Designing a minibinder against 1205_t:CDS:1

An arginine stands among leucines, isoleucines and methionines, midway along a helical site on 1205_t:CDS:1, a protein from Paraglomus brasilianum. The sequence used here may be just one domain of this target. Facing it is a 64-residue minibinder with two helices.

Target sequence: MSQALQTISQETALVDNIPSLDISRTLTAIQTAITRLDTTTATMTNRIDALTTTMTNRIDALTDRIDNMDTRNLARVLNLRITAPDTTLEVISDTTGNVPQNYPETIAALRAMTRQNIDALLTFYRLQNTGTVENKRIRLAKHLGIRLS

Starting binder: MFEIYKLLRELEILVDELIDLFKNGDLSSKEDREKAKSLISEIAKKLEELEEAVDKEEKKESNN

The two are predicted to dock like this:
Amino acid sequence: MSQALQTISQETALVDNIPSLDISRTLTAIQTAITRLDTTTATMTNRIDALTTTMTNRIDALTDRIDNMDTRNLARVLNLRITAPDTTLEVISDTTGNVPQNYPETIAALRAMTRQNIDALLTFYRLQNTGTVENKRIRLAKHLGIRLS
Amino acid sequence: MFEIYKLLRELEILVDELIDLFKNGDLSSKEDREKAKSLISEIAKKLEELEEAVDKEEKKESNN
């Protein structure tokens, strides 16, 4: 997983020249400049500093969530291209970046999963846990970007 | 994801305006302090919009 992410990131940087968003560093620099103001404006400076700190924390959290979504989407695209039953699958994290303990390593493993293991993964990914075992397996496969047929 | 990147670009523009105010303005001036507060409020609103867009996209992954 880590090697595939590094490779894809390198290829994207070569093709996609969109600059990295660094709003947090910029807001931190603004906060530093505000802090240098004369004490006669201290109350306004403190309010601006507090708002800037809060916004920096929110932007950092958003950046992590957006990066995590991009990573999951890329992993799904890679999994969709896998047809061999024994090829190692890319791991799909949840929305907080956690990786499940019982992730299927291959398409063959996903096909062989018991109802109990499928239910555990559906719960981990916060997916609906209804229907037949095969309905659940298809729902899980769709979430992971895996083509079972 | 298009909406998310659109909102990120709009947020970047607002932050650039705030940076310009601090570089070219005079924060001992009440007028410039009020401009700074207004820009920070717009940035906060844009952040809220971006957070909502990210929430929506994450929900599409899980249930819908």

That arginine is the target's Arg58. All structures and changes in binding described here are computed, and none is measured. Each step makes one or more mutations in the working design, the best binder so far, and is compared with it. Mutations always refer to the binder.

1. Does the p.Glu48Asp variant improve predicted binding to the target? Yes, it does. On the binder's second helix, Glu48 only grazes target Arg58, whereas Asp48 forms a salt bridge with it. The charge is the same, so the shorter side chain probably places its carboxylate better. This becomes the working design.

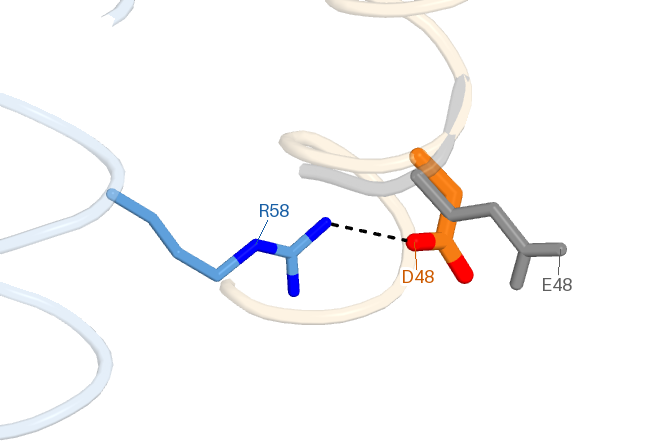
The p.Glu48Asp mutation beside target Arg58, with the old side chain gray, the new one orange and target residues blue. These views use one predicted model apiece and draw its polar contacts as dashes; a bond that most other predictions lack is treated as absent in the text.

2. Up, down or flat: predicted binding after p.Glu61Lys? Sharply down. Near the end of the second helix, Glu61 forms salt bridges with target Arg72 and Arg76, plus a backbone hydrogen bond with target His143. The variant has no reliable pose, so its contacts cannot be read, but a positive charge beside these arginines is a likely problem. Glu61 stays.

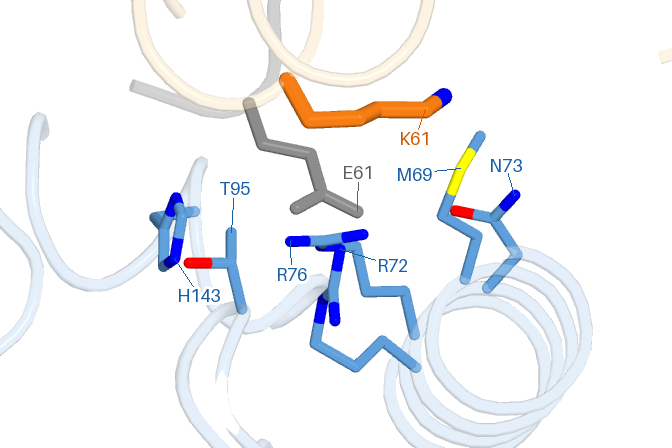
The p.Glu61Lys mutation with target Arg72, Arg76 and His143.

3. How would p.Lys37Leu + p.Ile40Leu + p.Ala44Asp change engagement with the target? They are predicted to strengthen it. All lie on the second helix. Lys37 rests against target Met44, and Leu37 also reaches Arg47 and Ile48. Leu40 keeps the isoleucine's contacts with target Ile48 and Leu51 but loses Met55. Asp44 forms a salt bridge with target Arg58, which alanine scarcely reaches. Either nonpolar packing or charge pairing could help, and no single mutation can take the credit. All three join the working design.

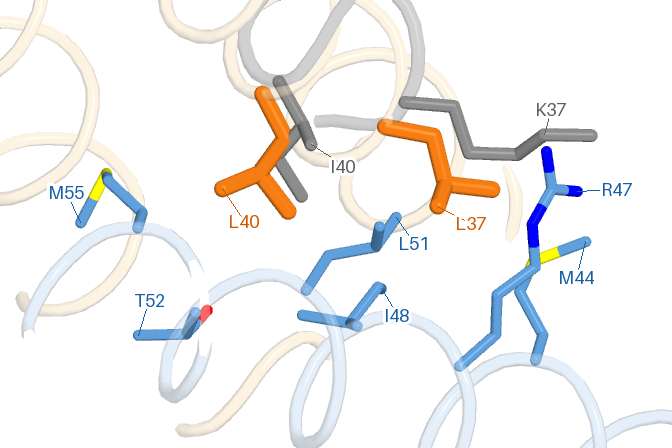
The p.Lys37Leu and p.Ile40Leu mutations with target Met44, Arg47, Ile48, Leu51 and Met55.

4. Is p.Glu61Gln an improvement in modelled binding? No, it is a large regression. Glutamine has nearly the shape of glutamate but no charge. It makes a hydrogen bond to target Arg72, while the salt bridges and the His143 bond disappear and contacts shift elsewhere. Shape alone seems insufficient here, and the mutation is dropped.

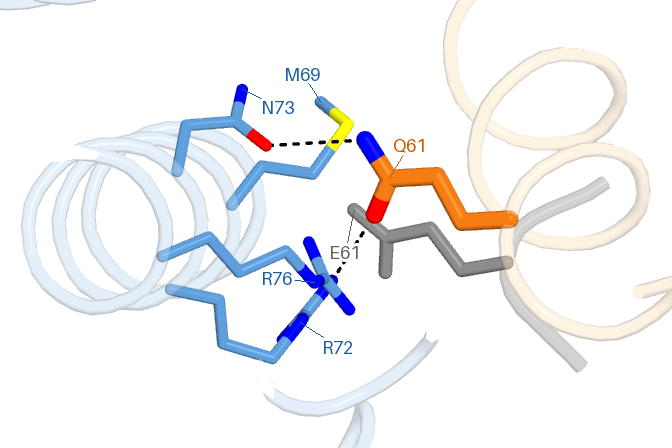
The p.Glu61Gln mutation near target Arg72 and Arg76, with the old binder laid onto the new pose.

5. Is predicted binding up, down or flat after p.Glu34Asp + p.Leu47Ala + p.Glu57Gln? Flat. Along the second helix, Asp34 loses the glutamate's faint touch on target Met44, and Gln57 lies against target Met69 as before. Ala47 keeps target Arg58 but gives up the leucine's contacts with Met55 and Ile59. New packing elsewhere, including binder Phe22 on target Thr52, may compensate. The working design is unchanged.

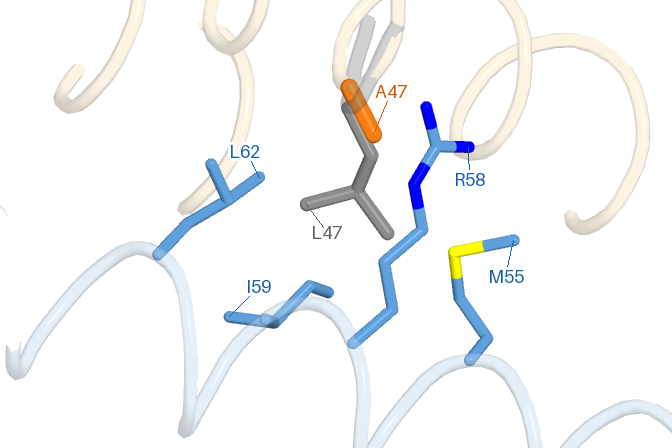
The p.Leu47Ala mutation with target Met55, Arg58 and Ile59.

6. What would p.Leu8Gln do to engagement with the target? It strengthens the modelled engagement. On the first helix, both leucine and the more polar glutamine sit against target Ile66, so the local contacts do not explain the gain. Farther away, binder Val54 and Glu58 pick up target Met69, and binder Asn64 reaches target Arg139, while contacts with target Met44 and Arg47 lapse. Gln8 is carried forward.

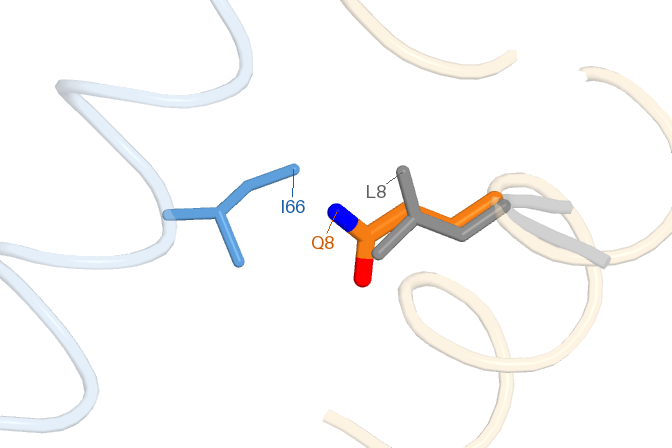
The p.Leu8Gln mutation beside target Ile66.

7. Does p.Leu37Phe + p.Leu47Ile + p.Ser62Arg improve predicted binding? No, it is neither better nor worse. In the working design, Leu37 now touches only target Ile48, and the larger Phe37 adds Met44, Arg47 and Leu51. Ile47 adds target Met55, and Arg62, at the helix's end, leans on target Arg126, which serine hardly meets. Broader contact need not mean a better design, and none of these is kept.

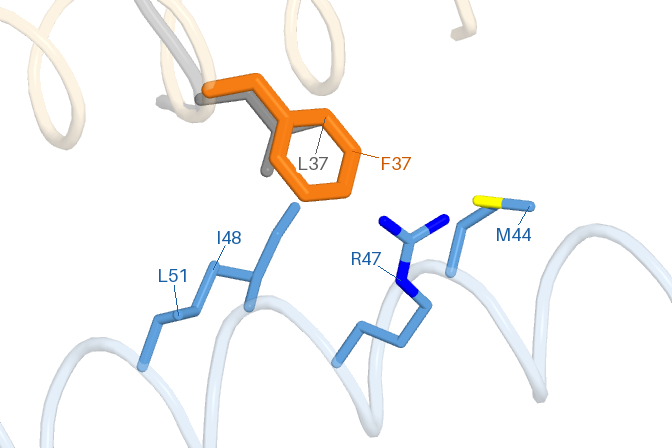
The p.Leu37Phe mutation with target Met44, Arg47, Ile48 and Leu51.

8. Up, down or flat: modelled binding after p.Glu61Asn? Down. Short, neutral asparagine only brushes target Arg76, Leu127 and His143. The glutamate's salt bridges to Arg72 and Arg76 are gone, which probably accounts for the decline. Glu61 is retained.

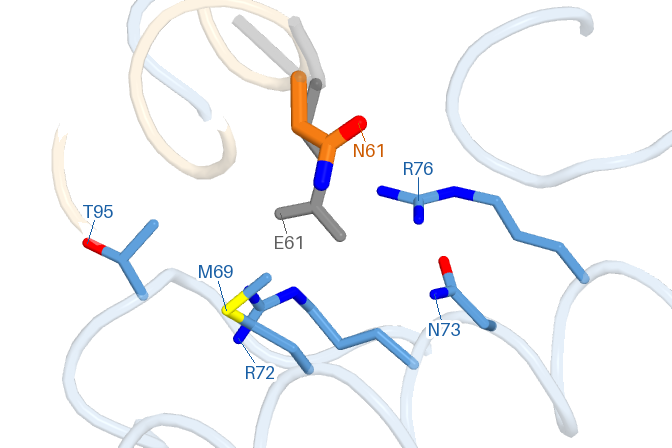
The p.Glu61Asn mutation near target Arg72 and Arg76.

9. How would p.Glu61Tyr change engagement with the target? It is predicted to weaken it. Tyrosine lies against target Arg76, as aromatic rings often do with arginine, but the salt bridges and the His143 bond are lost. Such packing appears to be a poor substitute for charge pairing, and the variant is set aside.

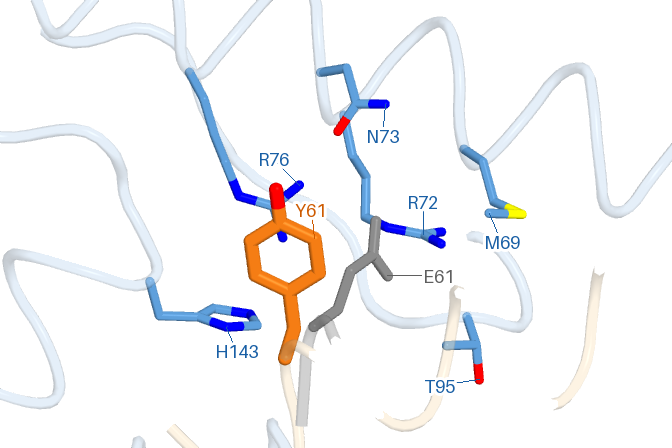
The p.Glu61Tyr mutation with target Arg72, Arg76 and His143.

10. Does the p.Leu40Tyr variant improve computed binding? No, it comes out about level. Leu40 currently covers target Ile48, Leu51 and Met55. Tyrosine keeps the last two and exchanges Ile48 for packing and a hydrogen bond with Thr52. This patch seems to have room for a ring, with gains and losses balancing. Leu40 remains.

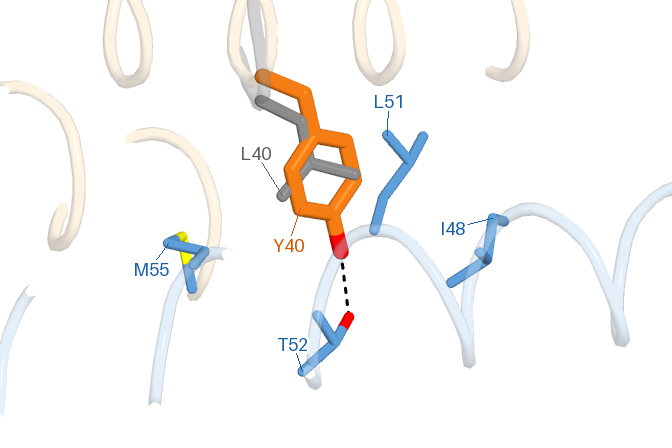
The p.Leu40Tyr mutation with target Ile48, Leu51, Thr52 and Met55.

11. Is predicted binding up, down or flat after p.Glu51Leu? Flat. This second-helix position loses its salt bridge to target Arg58 but still rests on target Leu62. Binder Asp44 and Asp48 also pair with that arginine, which may make the glutamate's charge dispensable. The working design keeps Glu51.

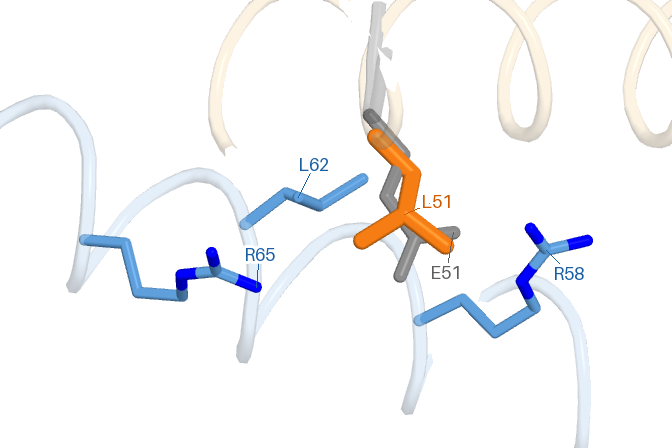
The p.Glu51Leu mutation with target Arg58 and Leu62.

12. How would p.Glu61Lys change engagement in the present working design? It weakens predicted engagement. This time the contacts can be read: the backbone hydrogen bond with target His143 survives, but the salt bridges vanish and lysine's positive charge sits close to target Arg76. Lost attraction and added repulsion probably both contribute, and the mutation is discarded.

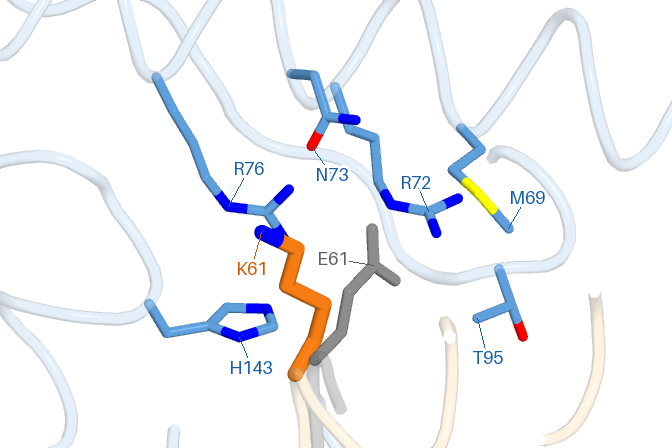
The p.Glu61Lys mutation near target Arg72, Arg76 and His143.

13. Is p.Ile43Leu an improvement in predicted binding? No, binding is much the same. Both isomers pack against target Met55 from the second helix, suggesting that this nonpolar contact is indifferent to where the side chain branches. Ile43 stays.

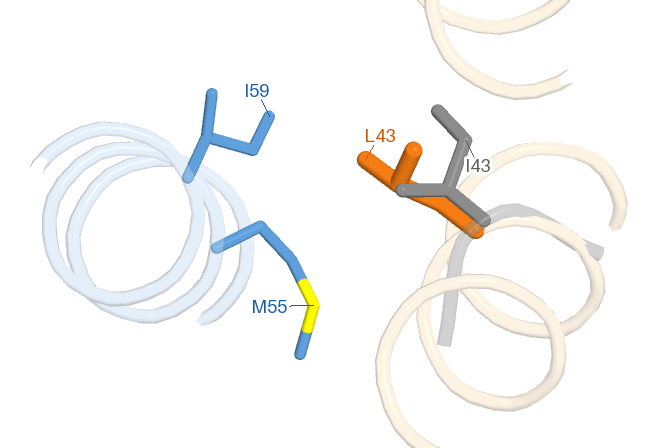
The p.Ile43Leu mutation with target Met55 and Ile59.

14. Up, down or flat: computed binding after p.Ala36Ile? Flat. Alanine, early in the second helix, already touches target Ile48. Isoleucine finds no further partner, and binder Leu40 loses its own contact with Ile48, so the extra bulk may merely redistribute the packing. The mutation is not adopted.

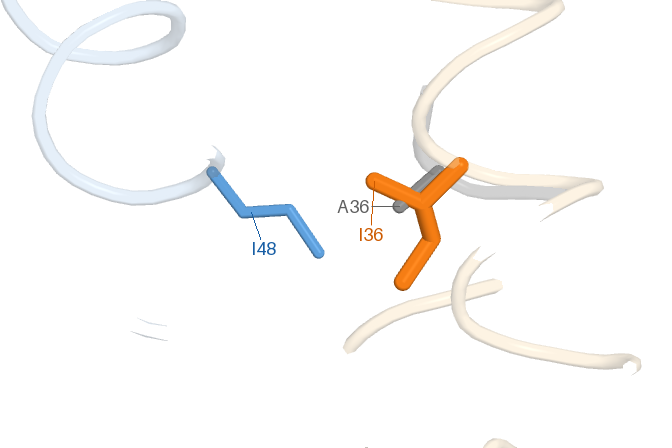
The p.Ala36Ile mutation beside target Ile48.

15. What would p.Leu40Lys do to engagement with the target? It weakens the modelled engagement. Lysine still lies along target Leu51 and Met55 but loses Ile48, as do binder Arg33, Ala36 and Leu37. Tyrosine also gives up Ile48 without penalty, so the likelier trouble is a charge on this nonpolar patch. Leu40 is kept.

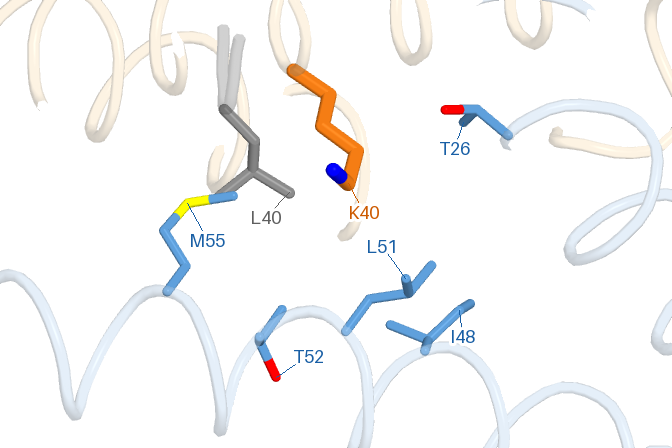
The p.Leu40Lys mutation with target Ile48, Leu51 and Met55.

16. Does the p.Asp48Ser variant improve predicted binding? No, it is neither better nor worse. A hydrogen bond to target Arg58 replaces the salt bridge. Read alongside step 1, this suggests that a short polar side chain that meets the arginine is enough, at least with binder Asp44 and Glu51 nearby. Asp48 remains.

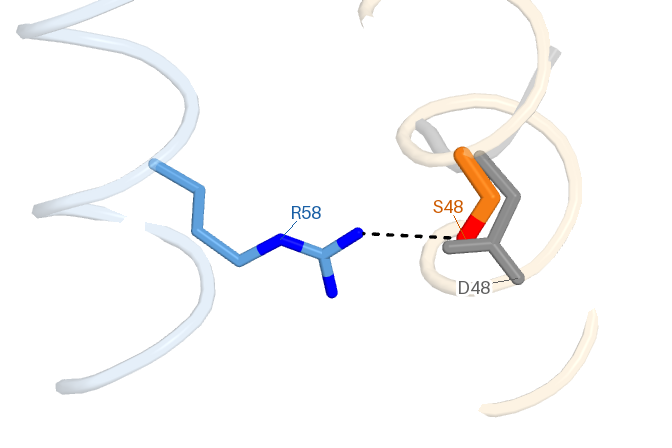
The p.Asp48Ser mutation beside target Arg58.

17. Is modelled binding up, down or flat after p.Glu57Ile? Flat. Isoleucine rests on target Met69 just as glutamate does, while binder Val54 and Glu58 lose touch with that methionine. Glutamine makes the same contact in step 5, so position 57 seems to need no particular charge. The working design stands.

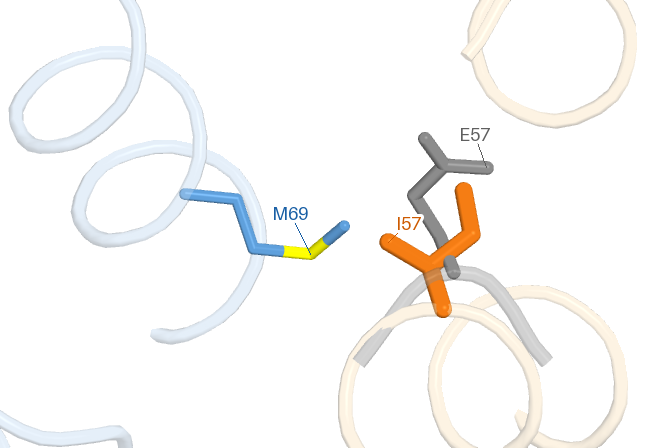
The p.Glu57Ile mutation beside target Met69.

18. How would p.Leu40Ile + p.Asp44Ala + p.Val54Ile change engagement with the target? They leave predicted engagement about unchanged. Ile40 retains only target Leu51, and Ala44 gives up the salt bridge to target Arg58. Farther along the helix, Ile54 keeps the valine's contacts with target Leu62, Arg65 and Ile66 but loses Met69. Two mutations from step 3 are reversed without evident cost, although Ile54 could mask a loss. The set is not carried forward.

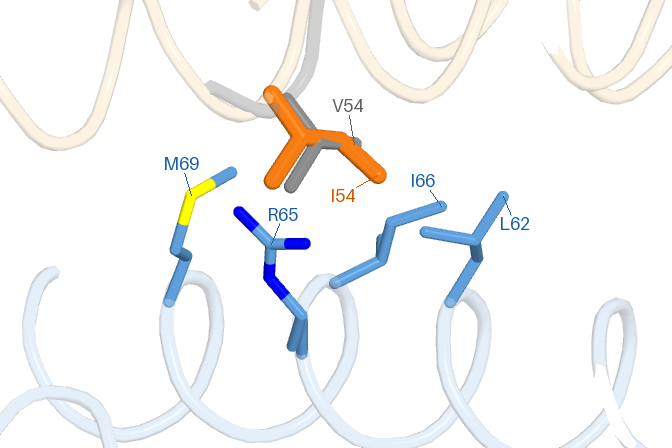
The p.Val54Ile mutation with target Leu62, Arg65, Ile66 and Met69.

19. Does the p.Met1Pro variant improve computed binding? No, it stays about even. Met1, in the loop at the binder's N-terminus, touches target Met69, whereas proline makes no lasting contact. This peripheral packing appears to contribute little, and Met1 stays.

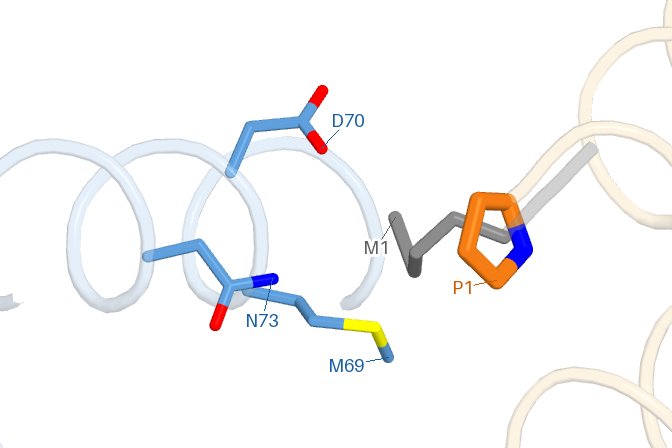
The p.Met1Pro mutation with target Met69, Asp70 and Asn73.

The best design overall is the one reached in step 6, carrying p.Leu8Gln + p.Lys37Leu + p.Ile40Leu + p.Ala44Asp + p.Glu48Asp. Its predicted binding is far better than that of the starting binder, and its interface is modelled with confidence.

Final binder: MFEIYKLQRELEILVDELIDLFKNGDLSSKEDREKALSLLSEIDKKLDELEEAVDKEEKKESNN

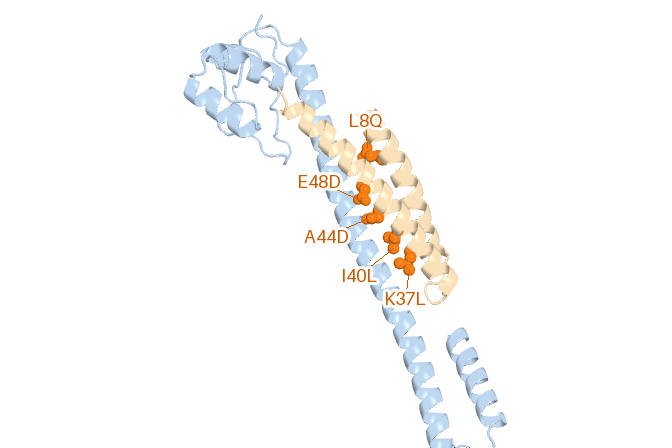
The whole final complex, with the target pale blue, the binder pale orange and side chains that differ from the start as orange spheres.

The predictions favor, most clearly, glutamate at binder position 61, paired with target Arg72 and Arg76. Lysine, glutamine, asparagine and tyrosine all fare worse there. Around target Arg58, they favor a cluster of acids at binder positions 44, 48 and 51, with a short side chain at 48, though no single charge in the cluster appears essential. Binder Asp55 and Glu58 pair with target Arg65, and binder Tyr5 hydrogen bonds to target Asp70, but these positions are untested.

Between the charges, the models favor nonpolar packing along the second helix. Binder positions 36, 37, 40 and 43 cover target Ile48, Leu51 and Met55, while positions 47, 50 and 54 cover target Ile59, Leu62 and Ile66. Extra bulk brings no predicted gain where it is tried. On the first helix, glutamine is preferred to leucine at position 8, for reasons that remain unclear. The changes to avoid, on these predictions, are removing the negative charge at position 61 and placing a lysine on the nonpolar patch at position 40.